# Reading a Mixed Surface: A Small Helical Binder on an HPr Phosphocarrier Protein

The target is an HPr family phosphocarrier protein from Alphaproteobacteria, one of a family of small proteins that relay phosphate groups to partner proteins. The site considered here poses a mixed chemical problem. Part of it is greasy: A17, I48, M49 and L52 offer nonpolar surface. Around that lie acids, E28, E33 and D46, which call for positive charge or hydrogen bonds. At another edge, K13, H16 and R18 bring basic and polar character. A binder has to satisfy all three neighborhoods at once.

The binder is a 65-residue minibinder. In the starting design, helix 1 does most of the work. R8 and R12 form salt bridges with the target's E33, R23 does so with E28, and N15 and N19 hydrogen-bond around D46, E28 and I48. F22 and M26 cover nonpolar surface, while A43 and D47 on helix 2 rest against M49. Every structure and every effect described below is computed, not measured, and real binding may differ.

Target sequence: MVLKCDLEIINEKGLHARASAKFVEIVEQHDSEVEVSFDGLTVAGDSIMGLLTLAASMGSIISLEIFGDDAKELKLALETLVAEKFYEES

Starting design: DALERRIRRERRRINRRANRPFRDLMRRFDPDLDDPADFTRAAREIDRRRQRARARAVRRLLRAQ

Predicted complex (target, then binder):
Amino acid sequence: MVLKCDLEIINEKGLHARASAKFVEIVEQHDSEVEVSFDGLTVAGDSIMGLLTLAASMGSIISLEIFGDDAKELKLALETLVAEKFYEES
Amino acid sequence: DALERRIRRERRRINRRANRPFRDLMRRFDPDLDDPADFTRAAREIDRRRQRARARAVRRLLRAQ
Repeated sequence: MVLKCDLEIINEKGLHARASAKFVEIVEQHDSEVEVSFDGLTVAGDSIMGLLTLAASMGSIISLEIFGDDAKELKLALETLVAEKFYEES
Repeated sequence: DALERRIRRERRRINRRANRPFRDLMRRFDPDLDDPADFTRAAREIDRRRQRARARAVRRLLRAQ
């Protein structure tokens, strides 16, 4: 099953090291894969360093492609994480 | 394709292994005391090792065909 969505980064620090680690933690809890794209670059969503190389700052729109058996659950979890600013105060 | 699935599985395993030293680096880094350039340098070294491991794994799986 392949799902696609776009997420806007709304936390001040963007997709920095801690945010990227939280993203990867969620991906690691699922049996699905995700590819994340921004500004012409595509990286694996299960790599903290991969996500950091996107340099997606506040206001950036990242595109997700999600593959796997629990892709719907993973999509919802990642949408929630980003909408809640990676559970950061700002 | 069975080969494609094996390559993806191996790449995921390697990515997960590389996350451990990166989490360790984040745990040790103090933004008040440590130089951000040192963090970036160490993080890039972890990533270079990850990329090399992924390339080696793909070559190995292709040779096993």

## 1. R12→S and R23→G

This mutant carries two swaps on helix 1 of the starting design, which is the best design so far: R12→S and R23→G. The predicted effect is strongly negative, and the starting design stays in place. Before the swaps, R12 packs against the target's E33 and forms a salt bridge with it, while R23 pairs with E28 and lies against I48. Afterward the model no longer places the binder with confidence, so there are no new contacts to interpret. Both swaps remove a positive charge that faces an acid, which may be why the pair does so poorly, but this mutant can't say how much each one matters.

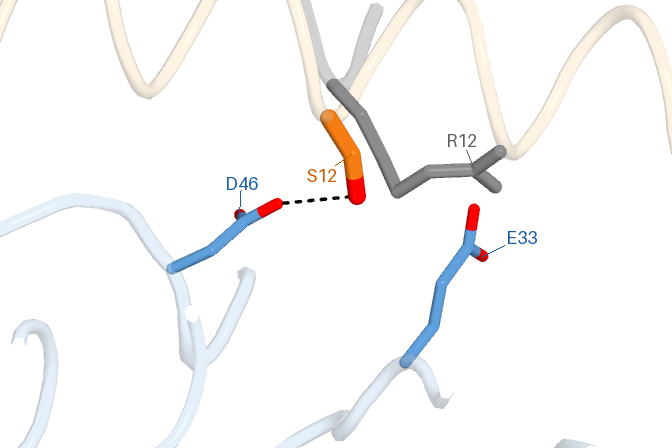
Close-up of R12→S near the target's E33 and D46, with the old side chain gray, the new one orange and the target's residues blue. These views use one predicted model apiece and draw its polar contacts as dashes; some don't hold up in repeat predictions, and the text doesn't count them.

## 2. R12→L

Here R12 is swapped alone, for leucine. The swap is expected to hurt, and the best design so far is unchanged. L12 still packs against the target's E33, but the salt bridge that R12 made there is gone. Leucine is similar in reach yet carries no charge, so the likely loss is the attraction between opposite charges. Contact alone seems a poor substitute for it beside an acid.

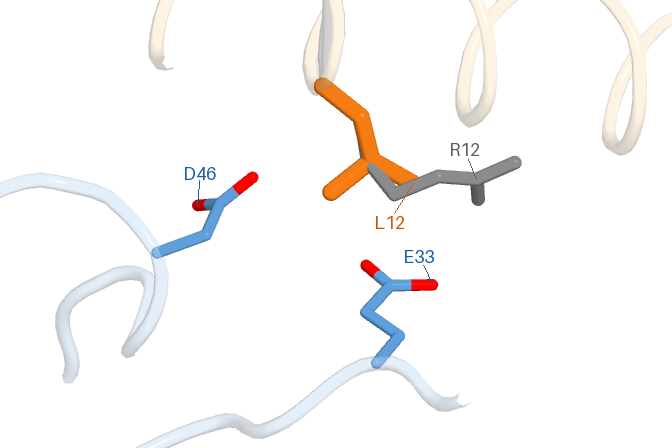
Close-up of R12→L near the target's E33 and D46.

## 3. F22→V

F22 sits on helix 1 over the greasy part of the site, and this mutant replaces it with the smaller valine. The predicted effect is positive, so V22 is carried forward. F22 packs on the target's A17, I48, M49 and L52; V22 keeps only I48 and M49. Meanwhile F39, on the binder's helix 2, comes to rest on A17. A smaller nonpolar side chain may suit this spot better by leaving room for that neighbor, even though it touches fewer residues itself.

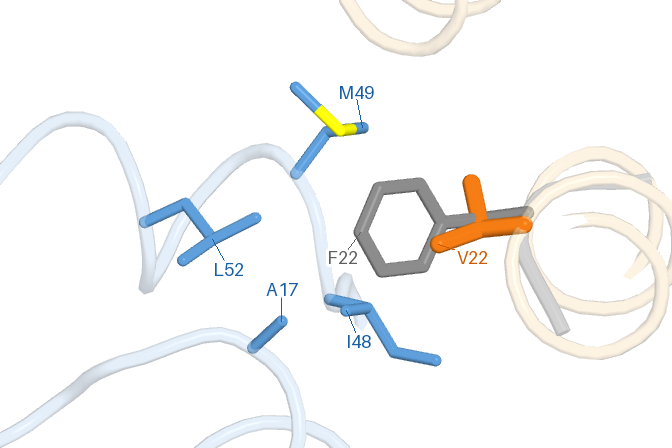
Close-up of F22→V with the target's A17, I48, M49 and L52.

## 4. P36→N

P36 lies in the loop between the binder's two helices, and the swap is to asparagine. It is expected to help, and N36 joins the best design so far. Neither P36 nor N36 holds a steady contact with the target. The changes appear elsewhere in the loop: P31 now packs on A17, and D32 packs on K13 and H16. Any benefit is therefore indirect, and the contacts don't show how residue 36 brings it about.

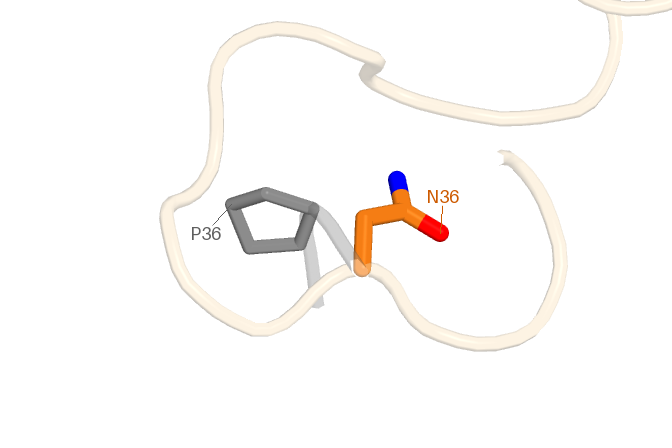
Close-up of P36→N, where no target residue is close enough to be drawn.

## 5. R50→E

On helix 2, R50 is swapped for glutamate, reversing its charge. The predicted effect is negative, and R50 stays. The listed contacts give little warning of this: R50 hydrogen-bonds to the target's S47, E50 does the same, and R8 even adds packing against E33. One plausible reason is charge, since S47 is next in sequence to the acid D46, where a positive side chain should be more welcome than a negative one.

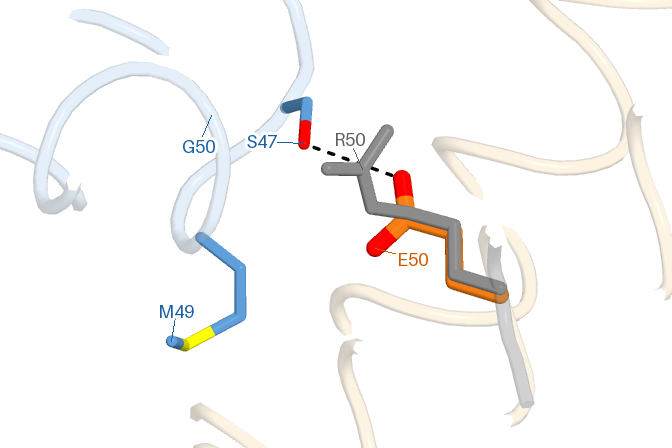
Close-up of R50→E with the target's S47, M49 and G50.

## 6. N15→Q

N15, on helix 1, becomes glutamine, which has the same amide group on a longer side chain. The swap is expected to hurt badly, and it is not kept. N15 hydrogen-bonds to the target's D46 and packs on D46 and S47. With Q15, the binder has no reliably predicted placement, so those contacts can't be counted on. Because the chemical group is unchanged, the extra length is the natural suspect: this position seems to need a short amide.

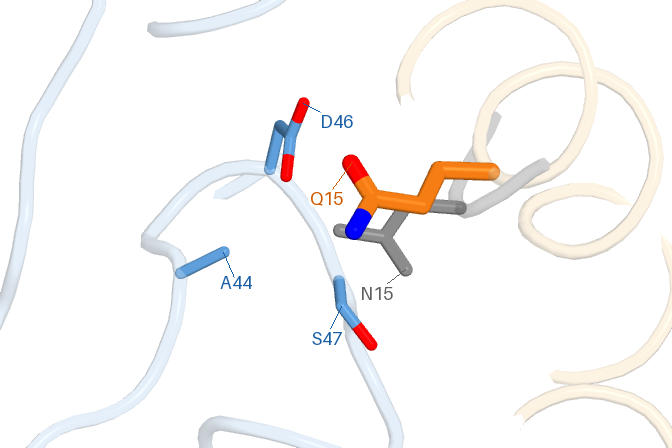
Close-up of N15→Q, laid onto the earlier design's pose, with the target's A44, D46 and S47.

## 7. R16→L

This mutant swaps R16, on helix 1, for leucine. A large negative effect is predicted, and R16 remains. In the best design so far, R16 packs on the target's E28. L16 instead meets H30 and D31, and the whole binder shifts on the surface. R12 loses its salt bridge with E33, N15 its packing on S47, and N19 its hydrogen bond to E28. New contacts form, including a salt bridge from R11 to E33, but they don't appear to make up the difference. Leucine has no charge to offer E28, which probably contributes.

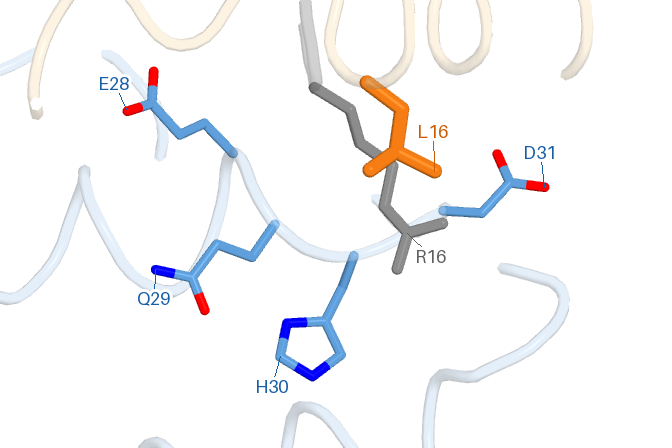
Close-up of R16→L, with the old binder laid onto the new pose and the target's E28, Q29, H30 and D31.

## 8. R50→L

Position 50 on helix 2 comes up again, this time with R50 swapped for leucine. The predicted effect is negative, so the best design so far keeps its arginine. R50 hydrogen-bonds to the target's S47, whereas L50 has only a marginal contact there. R8 again gains packing on E33, with no overall benefit. Leucine can neither hydrogen-bond through its side chain nor carry charge. Both this swap and the one to glutamate give up a positive charge, which may be what they share.

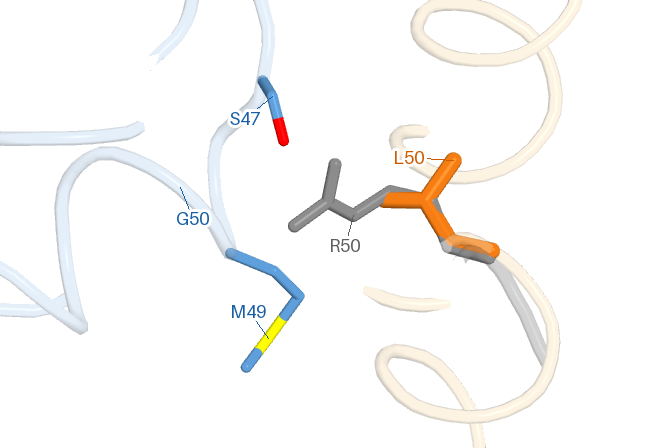
Close-up of R50→L with the target's S47, M49 and G50.

## 9. V22→T

V22, the valine now on helix 1, is swapped for threonine, which is close to it in size and shape but has a hydroxyl group. The swap is expected to hurt severely, and V22 stays. Valine packs on the target's I48 and M49; with T22, the model loses any dependable pose. Since the two side chains are so alike in size, polarity is the likeliest culprit: a hydroxyl group has little to gain against this greasy surface.

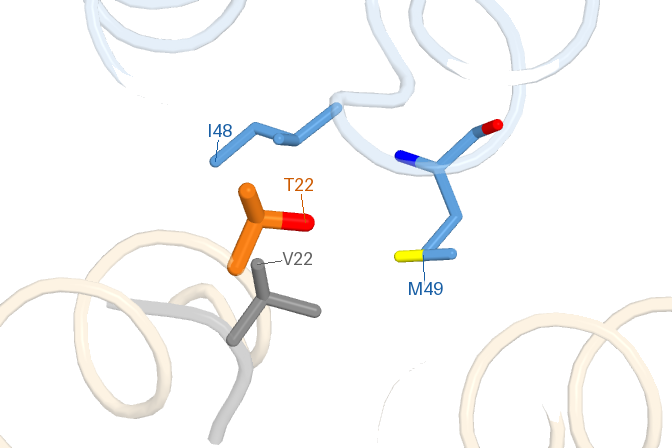
Close-up of V22→T, laid onto the earlier design's pose, with the target's I48 and M49.

## 10. A43→L

A43 faces the target from helix 2, and this mutant enlarges it to leucine. The predicted effect is negative, and alanine is retained. Both A43 and L43 pack on the target's M49, so the larger side chain adds no new partner. In the loop, D32 stops packing on H16. The added bulk may crowd a place that suits a small residue, though the contacts alone don't prove it.

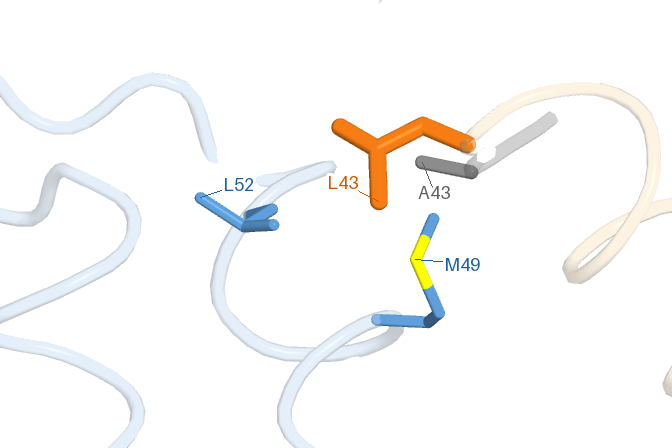
Close-up of A43→L with the target's M49 and L52.

## 11. R8→K and V22→Y

Two helix 1 positions change together: R8→K and V22→Y. This mutant is expected to do much worse, and neither swap is kept. R8 forms a salt bridge with the target's E33, while K8 has no lasting contact. Y22 packs on I48 and M49 as V22 does, and adds L52. Elsewhere, M26 no longer packs on R18 and A21, nor D32 on H16. Tyrosine's bulk may disturb its surroundings, but the lost salt bridge is just as plausible a cause, and the two can't be separated here.

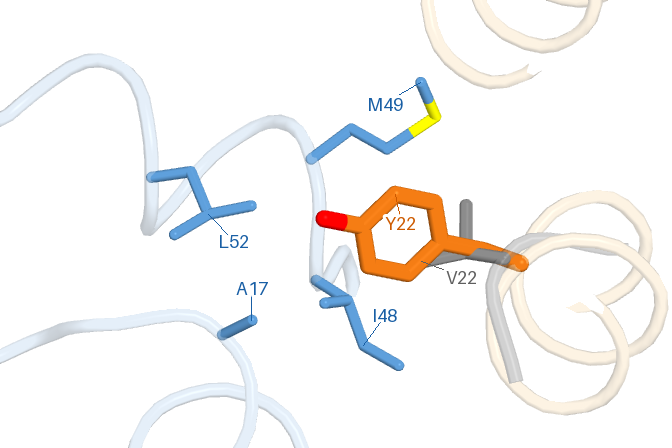
Close-up of V22→Y with the target's A17, I48, M49 and L52.

## 12. R16→A

R16 on helix 1 is now cut back to alanine. The predicted effect is strongly negative, and R16 stays. Its packing on the target's E28 can't be replaced by so short a side chain, and the binder's position is no longer predicted with confidence. Like leucine at this position, alanine is uncharged, which fits the idea that a positive side chain is needed near E28.

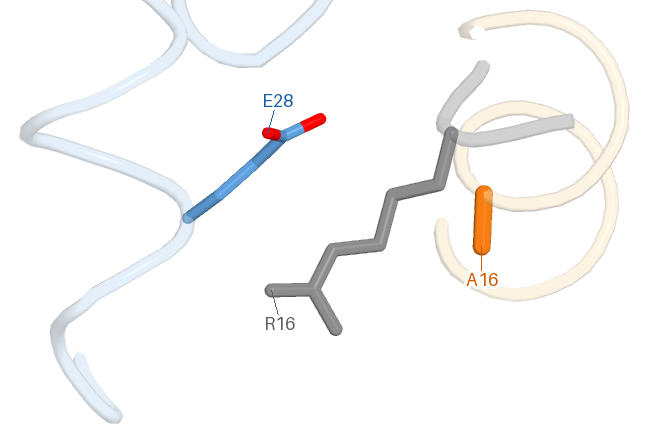
Close-up of R16→A, laid onto the earlier design's pose, with the target's E28.

## 13. R8→K and V22→A

This mutant again pairs R8→K with a change at position 22, here V22→A. It is expected to hurt, and the best design so far carries on unaltered. R8's salt bridge with the target's E33 dwindles to a faint contact from K8. A22 reaches I48 but not M49, where V22 touches both. M26 also loses R18, and D32 loses H16. Alanine offers less nonpolar surface, and lysine, despite its positive charge, doesn't hold E33 here; either could account for the result.

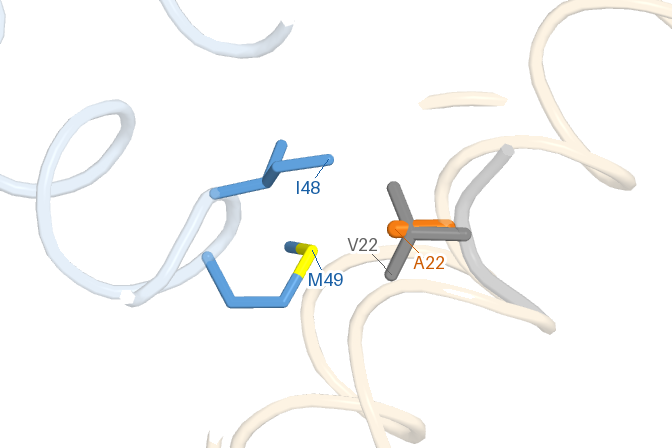
Close-up of V22→A with the target's I48 and M49.

## 14. P31→G and D47→N

One swap falls in the loop, P31→G, and the other on helix 2, D47→N. Together they have a positive predicted effect, and both are carried forward. P31 packs on the target's A17; G31 instead hydrogen-bonds to R18 through its own backbone, as F29 now does, and L33 packs on R18. In exchange, D32 gives up its contacts with K13, H16 and R18. N47 packs on M49 just as D47 did. Glycine's flexibility may let the loop settle differently, but the share due to each swap is unknown.

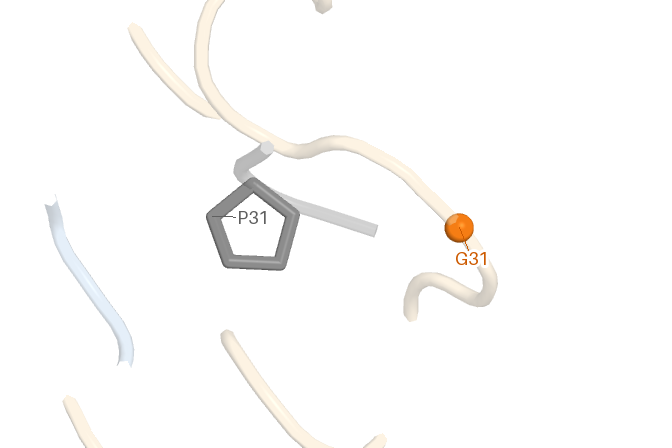
Close-up of P31→G, with the old binder laid onto the new pose and no target residue close enough to be drawn.

## 15. N19→T

N19, in the middle of helix 1, is swapped for threonine. The swap is expected to hurt greatly, so N19 stays. Asparagine's side chain hydrogen-bonds to the target's E28 and to the backbone of D46 and I48, and it also packs on I48. T19 merely grazes V24, E28, D46 and I48. R16 loses a salt bridge with D46, and R23 its packing on I48. Threonine is polar too, but it lacks the amide, which probably can't be spared here.

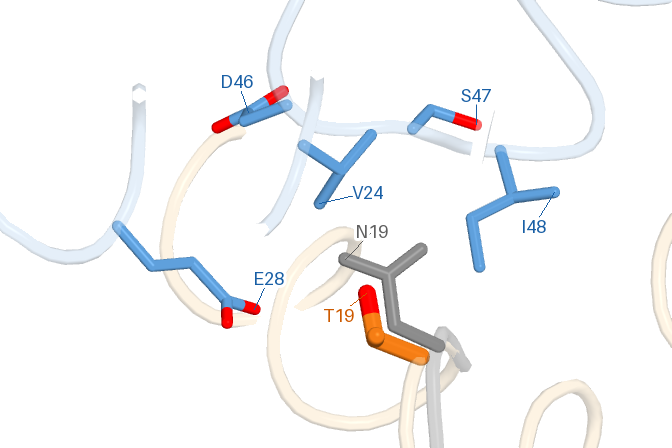
Close-up of N19→T with the target's V24, E28, D46, S47 and I48.

## 16. L33→P

In the loop, L33 is swapped for proline. The predicted effect is positive, and P33 enters the best design so far. L33 and P33 both pack on the target's R18, so the difference lies in the neighbors. D32 hydrogen-bonds to H16, while D34 packs on H16 and hydrogen-bonds to the backbone of A17. Proline is rigid, and it may help hold the loop in a form that presents these two acids.

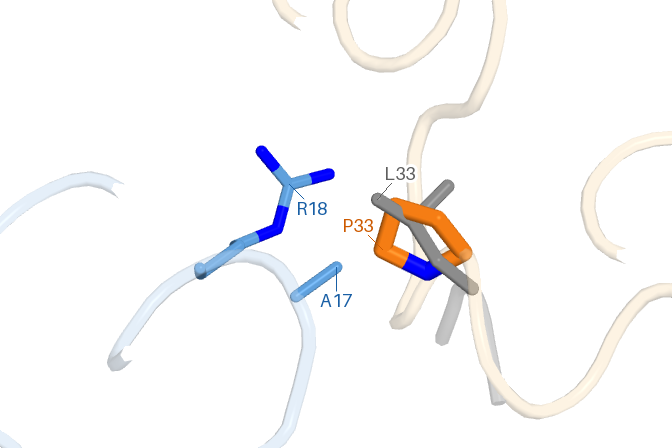
Close-up of L33→P with the target's A17 and R18.

## The design that results

The overall best is this last mutant, which carries F22→V, P36→N, P31→G, D47→N and L33→P. Its predicted gain over the starting design is large, and its interface is modelled with confidence.

Final design: DALERRIRRERRRINRRANRPVRDLMRRFDGDPDDNADFTRAAREINRRRQRARARAVRRLLRAQ

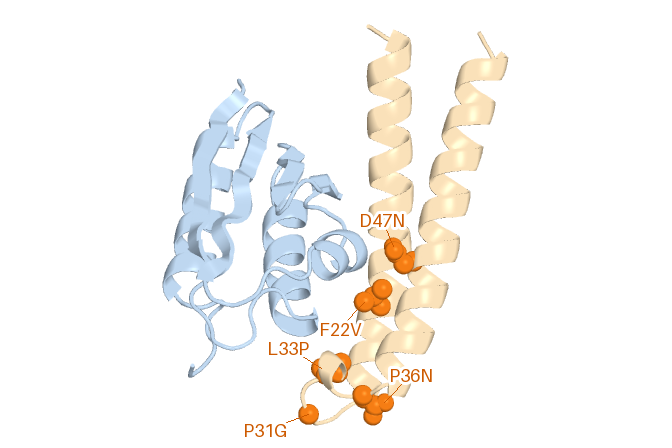
The whole final complex, with the target pale blue, the binder pale orange and the side chains that differ from the start shown as orange spheres.

## What this target wants from a binder

The predictions favor a helix that meets the target's acids with arginine. R16, near E28 and D46, tolerates neither leucine nor alanine, and R12 is better than leucine beside E33. R8 and R23 make similar salt bridges, but they changed only alongside other residues, so their separate worth is less certain. On helix 2, R50 is favored over both glutamate and leucine.

Between these charges, the predictions favor asparagine at 15 and 19. A longer amide fails at the first and a threonine at the second, so neither similar chemistry nor general polarity is enough.

Against I48 and M49, position 22 calls for a compact, nonpolar side chain. Valine is favored over phenylalanine and threonine; tyrosine and alanine also fared poorly, though only in company with R8→K. Position 43, facing M49, does better with alanine than with leucine.

The loop near H16 and R18 favors P33 over leucine, with D32 and D34 turned toward the target. N36 helps without touching it, and G31 and N47 are supported only as a pair. What to avoid, then, is giving up positive charge near the acids, placing polar groups on the greasy patch, and adding bulk where a small residue already fits.